The target is a bacterial glutathione-dependent formaldehyde-activating enzyme.

Target sequence: MSSNNNTKKQTGTCLCGQANFEIEGNFDLFLFCHCTYCQKDTGSIHGANLISNTAKLNWLSGEEKTQIYNLEGTRHTKCFCQVCGSALPYMYDEKTLVVPAGSIDFEPPIAPTAHIFYKSRAKWEDALAETKKFNKFPTGQGE

Starting minibinder sequence: QIQFTEEDKKFIREMLADENYKKKMKRIVKKLLKKHKGNKEIRKEAEELLKKLDEDDDGDQAFDMIILVKFMRIVKLAKQ

A model of the two together, with the target as the first chain:
């Protein structure tokens, strides 16, 4: 509803709002990785990443609040806001951009491509489909 | 263009279903490199990917995601 309605904005933020970015270009893959490194990295069942070999990452603010971590002895890398811990985009190499899907403020422009390392998934992941869902926090008050 | 089509994504999923997908990917890239040896862009991209595929990498899923993107770029360049 802004004055730039004809220009699609691909922006994202960290939880605390101090790191803000823009992605210029297209994404190639949308992957869900269930490996144990991604489980520990996210504290959840999988990582969820948009991958591009051509898109450009532009920091709008707060780039100085970001930090890159590499797990010693591996190639596992993450970028995060050092204030709030939120996962943030990073360049894996000179061309390849990795964007955590949870960091974006727009609908991913491509559908999920694949689950990877699915054999390594946490056992409790399989129970989630049958777990009761509530629209908000459940109440016990005569509903 | 570099946006993957639904056919490209189907090919990626079929490739990933093979537990030896890195070997299959390497074979395809070597074949494309030989067929397109006069194309500097294909040669550069294929040689870089072949080097990454030879690296020993235990459980780094970010690495695997990246080789898929690079692989498909080479395949699409070869179709031009």
């Amino acid at each position: 509803m802004s004055s730039n309605n004809n220009t699609k904005k691909q922006t994202g933020t960290c939880l605390c709002g101090q790191a803000n970015f823009e992605i210029e270009g297209n994404f190639d893959l949308f992957l869900f990785c269930h490996c144990t490194y991604c489980q520990k990295d996210t504290g959840s069942i999988h990582g969820a990443n948009l991958i591009s070999n051509t898109a450009k990452l532009n920091w709008l603010s707060g780039e100085e609040k970001t930090q890159i971590y590499n797990l010693e002895g591996t190639r596992h890398t993450k970028c995060f806001c050092q204030v709030c811990g939120s996962a943030l985009p990073y360049m894996y190499d000179e061309k390849t951009l990795v964007v955590p899907a949870g960091s974006i403020d727009f609908e991913p422009p491509i559908a999920p491509t694949a689950h990877i390392f699915y054999k390594s998934r946490a056992k409790w992941e399989d129970a989630l489909a049958e777990t009761k869902k509530f629209n908000k926090f459940p109440t016990g008050q005569g509903e | 263009q570099i946006q993957f089509t639904e056919e490209d994504k189907k090919f990626i999923r079929e490739m990933l279903a093979d537990e030896n997908y890195k070997k299959k990917m390497k074979r395809i890239v070597k074949k494309l490199l030989k067929k397109h040896k006069g194309n500097k862009e294909i040669r550069k991209e294929a040689e870089e990917l072949l080097k990454k595929l030879d690296e020993d990498d235990d459980g780094d899923q970010a690495f695997d995601m990246i080789i898929l993107v690079k692989f498909m770029r080479i395949v699409k360049l070869a179709k031009q």

All structures and changes in binding described here are predictions, not measurements.

The first mutant changes isoleucine 12 to leucine in helix 1 and lysine 52 to methionine in helix 3, and it is favored by the calculation. Leu12 rests against the target's Leu29, as Ile12 did. Position 52 trades a salt bridge with target Asp93 for packing against target Arg75, whose long aliphatic stem can suit a methionine. Either mutation could be responsible, and both enter the current lead.

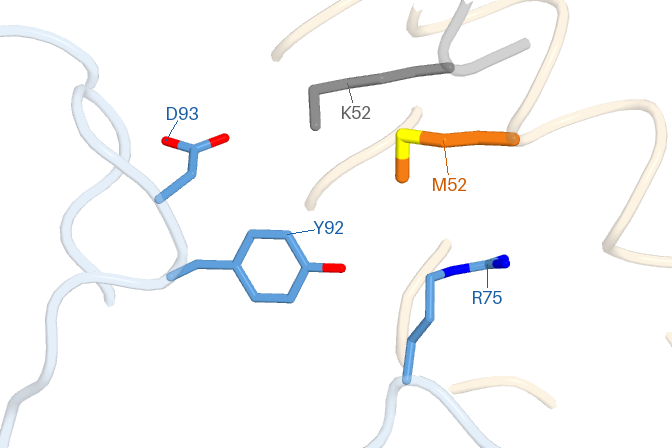
Lysine 52 to methionine near Arg75, Tyr92 and Asp93, with the old side chain in gray, the new one in orange and target residues in blue. The close-ups each come from a single predicted structure, whose polar contacts are dashed; the discussion ignores those that don't recur across predictions.

Arginine 13 to tyrosine in helix 1, paired with phenylalanine 63 to tryptophan in the loop before helix 4, is disfavored relative to the current lead. Tyr13 keeps the hydrogen bond to the backbone of target Thr113, and Trp63 reaches beyond target Arg75 to Tyr92. However, the binder shifts, and its Lys9 and Leu12 lose their hold on the target. The bulkier rings may be hard to accommodate, though their effects cannot be separated.

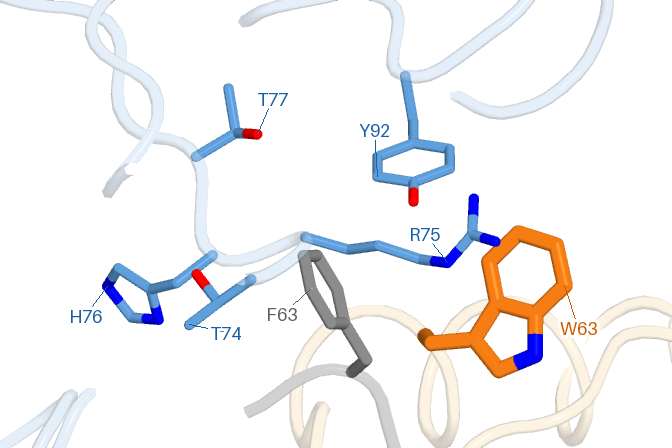
Phenylalanine 63 to tryptophan, with target Thr74, Arg75, His76, Thr77 and Tyr92.

In the N-terminal loop, isoleucine 2 to valine together with phenylalanine 4 to leucine is disfavored. Ile2 only brushed the target, and Val2 makes no lasting contact. Phe4 lay against target Asp28 and Leu29, which Leu4 merely grazes. Lost packing at position 4 is a plausible cause, although this pair does not isolate it.

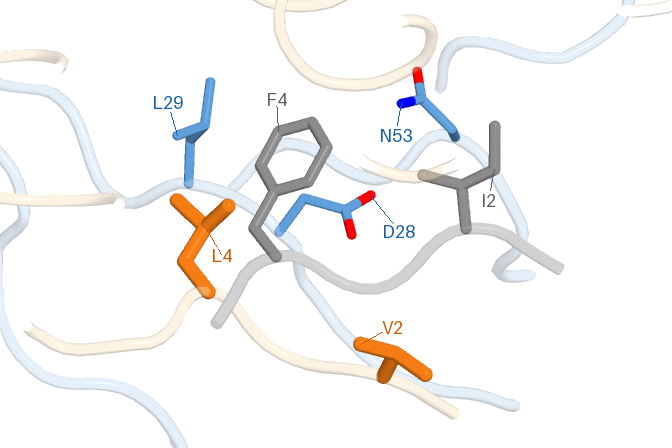
Phenylalanine 4 to leucine and isoleucine 2 to valine, with target Asp28, Leu29 and Asn53.

Changing lysine 9 to methionine in helix 1 gives a mutant that the calculation disfavors. Met9 retains the contact with target Thr113 and adds Leu29, but the binder's Leu12 loses Leu29, and salt bridges to target Lys95 and Arg75 disappear. The methionine may simply compete with its neighbor, while giving up a positive charge near the acidic target Asp28.

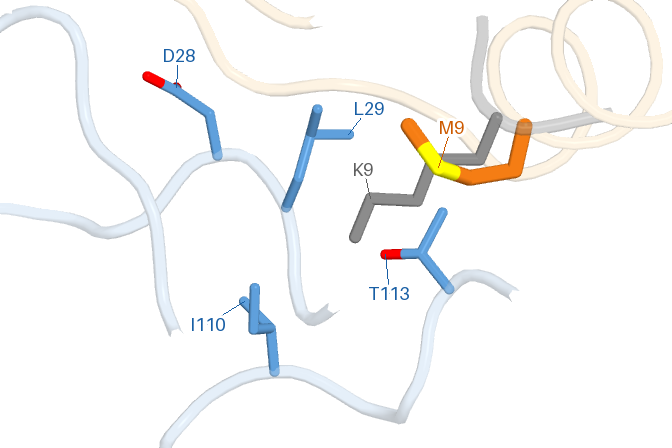
Lysine 9 to methionine, with target Asp28, Leu29, Ile110 and Thr113.

Glutamine 61 to lysine, in the loop before helix 4, is favored and joins the current lead. Gln61 made only glancing contacts, whereas Lys61 lies against target Tyr37 and forms a backbone hydrogen bond with it. A lysine's methylene chain suits an aromatic face. The binder's Phe4 also gains contact with target Asn53, so the benefit may not be entirely local.

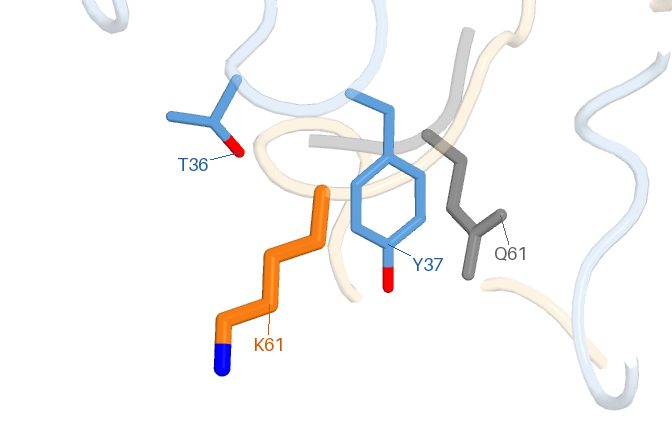
Glutamine 61 to lysine near target Thr36 and Tyr37, with the old binder overlaid on the new pose.

With aspartate 64 to methionine in helix 4, the calculation shows no clear preference, and the current lead stays. Met64 sits against target Phe117 as Asp64 did, but cannot keep the salt bridge to target Arg75. A more hydrophobic partner for the ring may roughly offset the lost charge pair.

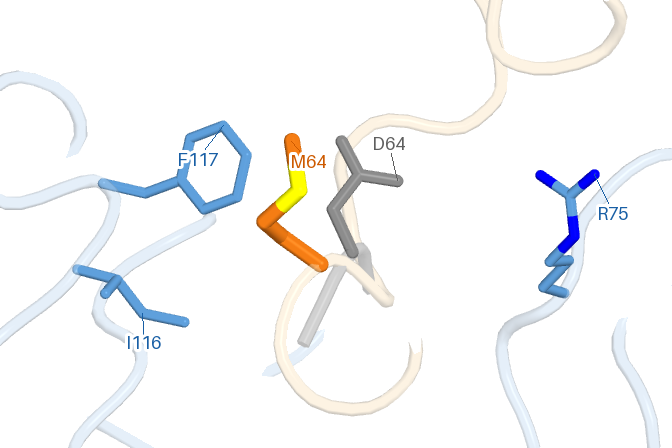
Aspartate 64 to methionine, with target Arg75, Ile116 and Phe117.

The combination of phenylalanine 4 to isoleucine and phenylalanine 63 to tyrosine is disfavored. Phe4 touched target Asp28, Leu29 and Asn53 and made a backbone hydrogen bond to Asp28, while Ile4 keeps only the packing against Asp28. Tyr63 sits more closely against target Arg75 than Phe63 did. The loss at position 4 may outweigh that gain, but the mutations are judged only together.

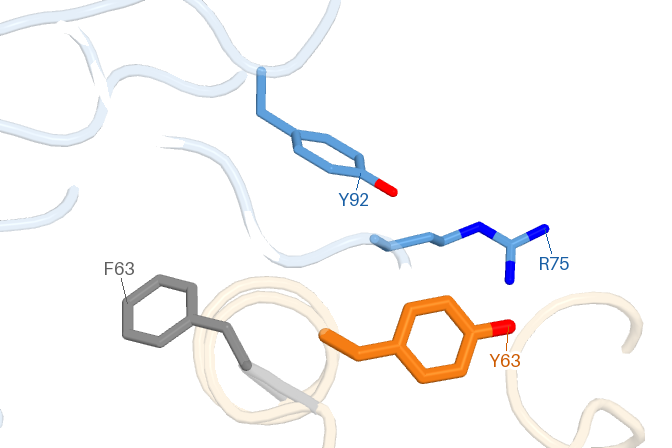
Phenylalanine 63 to tyrosine near target Arg75 and Tyr92, with the old binder overlaid on the new pose.

On its own, phenylalanine 4 to tryptophan is strongly disfavored. Trp4 still covers target Asp28 and Leu29, but the Asn53 contact and the backbone hydrogen bond are gone. The binder's Arg73 also loses its hydrogen bonds to target Asn53 and Thr96. Aromatic character is evidently not enough, and the larger ring probably unsettles this patch.

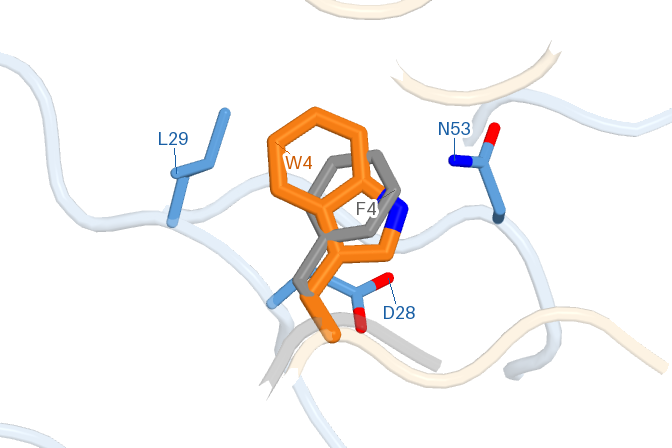
Phenylalanine 4 to tryptophan, with target Asp28, Leu29 and Asn53.

Valine 69 to alanine, in helix 4, is heavily disfavored by the calculation. Val69 rested on Ile51 in a target strand. Ala69 gives up that contact and makes a backbone hydrogen bond to target Asn53, while the binder's Phe4 loses its own bond to Asp28. Removing the valine's methyl groups probably leaves a hydrophobic gap that a polar contact cannot make up for.

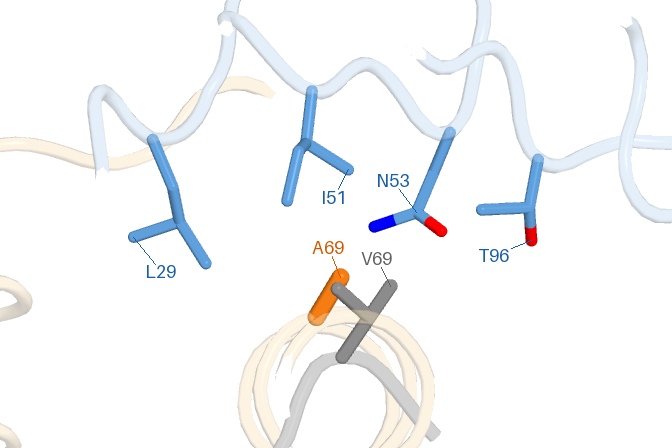
Valine 69 to alanine, with target Leu29, Ile51, Asn53 and Thr96.

Mutating phenylalanine 63 to threonine is neutral, so the current lead is unchanged. Phe63 only skims target Arg75 in this model, and Thr63 is just as loosely placed against target His76. The ring appears to contribute little here.

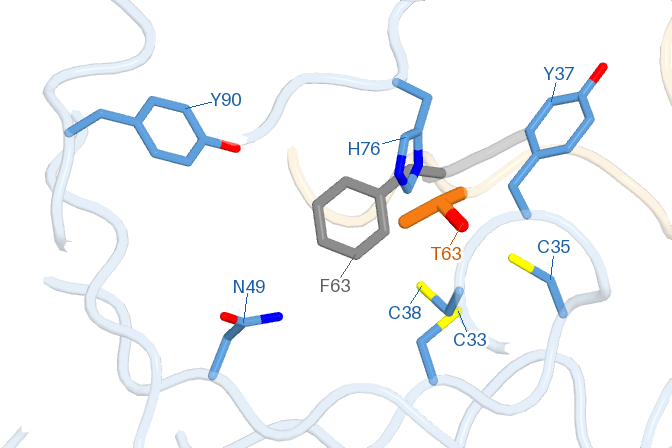
Phenylalanine 63 to threonine, with target residues including Cys33, Tyr37, His76 and Tyr90.

The calculation is next given glutamine 1 to asparagine with lysine 9 to arginine, and it favors the pair. Asn1 touches target Thr54 more lightly than Gln1 did. Arg9 keeps the Thr113 contact and adds a hydrogen bond to the backbone of target Asp28, a task suited to its long reach and guanidinium group. The binder's Ile2 and Gln3 gain hydrogen bonds to target Asn53 and Asn26, respectively. The N-terminal region seems better anchored, though neither mutation can be credited alone. Both pass into the current lead.

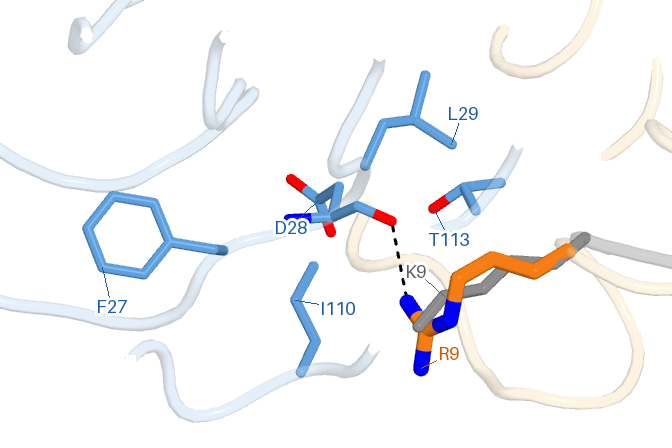
Lysine 9 to arginine, with target Phe27, Asp28, Leu29, Ile110 and Thr113.

Phenylalanine 4 to valine is disfavored. Val4 touches only target Asp28, losing Leu29, Asn53 and the backbone hydrogen bond. The binder's Ile2 and Arg73 lose their bonds to Asn53 as well. Valine is probably too short to span the patch that phenylalanine fits.

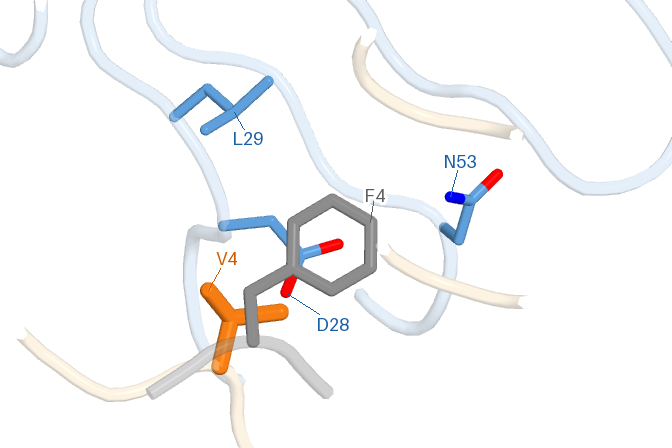
Phenylalanine 4 to valine, with target Asp28, Leu29 and Asn53.

For phenylalanine 4 to proline, the result is strongly disfavored. Pro4 likewise keeps only its contact with target Asp28, and the same nearby hydrogen bonds vanish. The contacts do not explain why it fares worse than valine, but proline's restricted backbone and missing amide hydrogen may add to the cost.

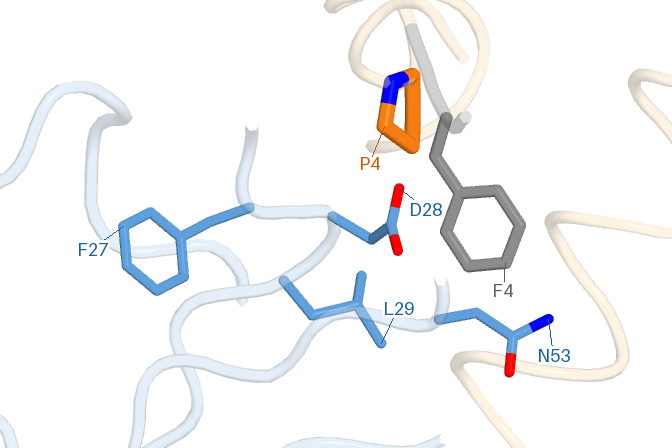
Phenylalanine 4 to proline, with target Phe27, Asp28, Leu29 and Asn53.

Phenylalanine 63 to methionine is neither favored nor disfavored, and it is not kept. Phe63 now lies against target Arg75, and the flexible Met63 extends this to His76 and Tyr92. The wider contact brings no predicted gain, which fits a tolerant position, as threonine suggested.

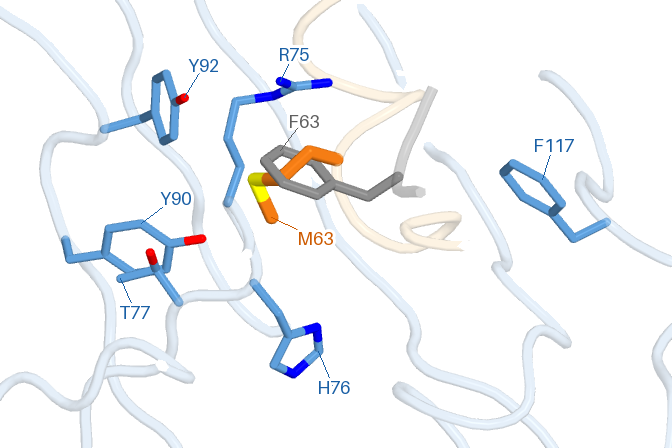
Phenylalanine 63 to methionine, with target Arg75, His76, Thr77, Tyr90, Tyr92 and Phe117.

Returning lysine 61 to glutamine makes little difference to the calculation, and lysine stays. In the current lead, Lys61 no longer has a persistent target contact, and Gln61 only grazes target Cys33 and Cys35. The earlier advantage of lysine therefore seems to depend on how this loop sits.

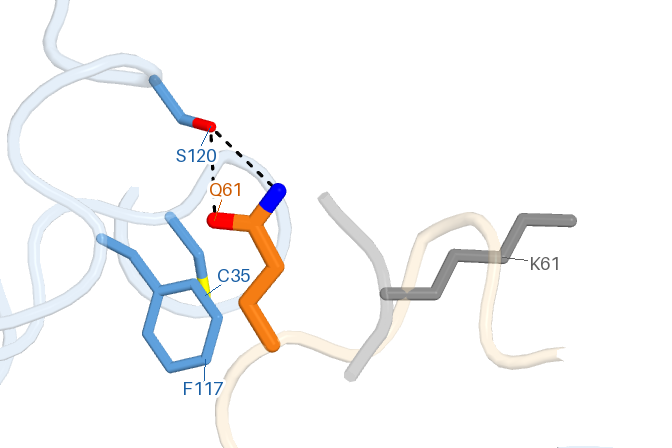
Lysine 61 to glutamine near target Cys35, Phe117 and Ser120, with the old binder overlaid on the new pose.

In the same loop, alanine 62 to glycine is favored and becomes part of the current lead. Ala62 had no stable contact, whereas Gly62 makes a backbone hydrogen bond to target Arg75. The neighboring Lys61 now bonds to the backbones of target Gly73 and Arg75. Glycine's conformational freedom probably lets the two loops meet, despite the binder's Met65 losing target Leu31 and its Lys22 approaching the like-charged Arg75.

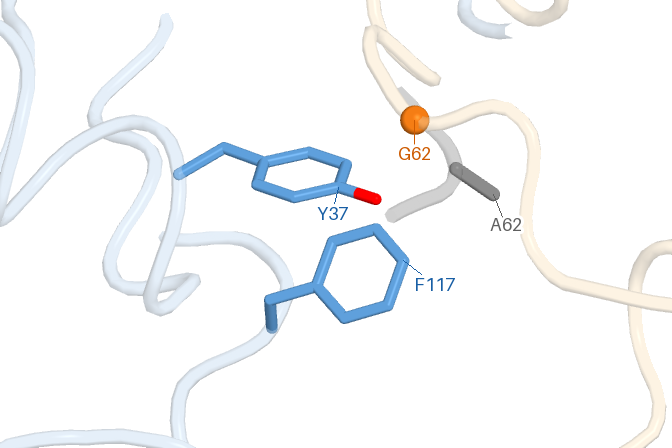
Alanine 62 to glycine, with target Tyr37 and Phe117.

This mutant is the best design overall. It carries Asn1, Arg9, Leu12, Met52, Lys61 and Gly62, has a confidently predicted interface, and is strongly favored over the starting design.

Final sequence: NIQFTEEDRKFLREMLADENYKKKMKRIVKKLLKKHKGNKEIRKEAEELLKMLDEDDDGDKGFDMIILVKFMRIVKLAKQ

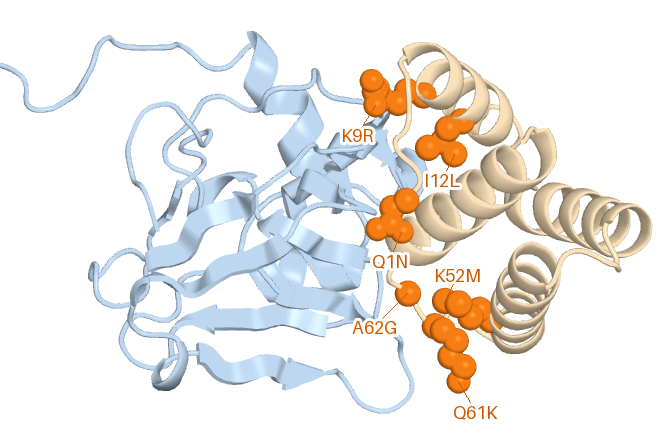
The final complex, with the target in pale blue, the binder in pale orange and side chains that differ from the start as orange spheres.

Against this target, the predictions favor well-fitted hydrophobic side chains on the strand surface. Binder position 4 does best as phenylalanine, spanning target Asp28, Leu29 and Asn53. Position 69 needs more bulk than alanine, with valine covering target Leu29 and Ile51. The binder's Leu12, Met65 and Ile66 extend this packing in the model.

Around that core, the favored design uses arginines at positions 9 and 13 to bond to the backbone of target Asp28 and Thr113, and a flexible Gly62 to bring its loop against target Arg75. That arginine also meets the binder's Met52, Asp56 and Asp64, while binder Glu41 and Glu45 pair with target Lys95, and binder Lys70 with target Asp93. Position 63 tolerates threonine or methionine, and position 64 methionine, without gain. The predictions argue against smaller, larger or proline side chains at position 4, trimming Val69, methionine at position 9, and combining Tyr13 with Trp63.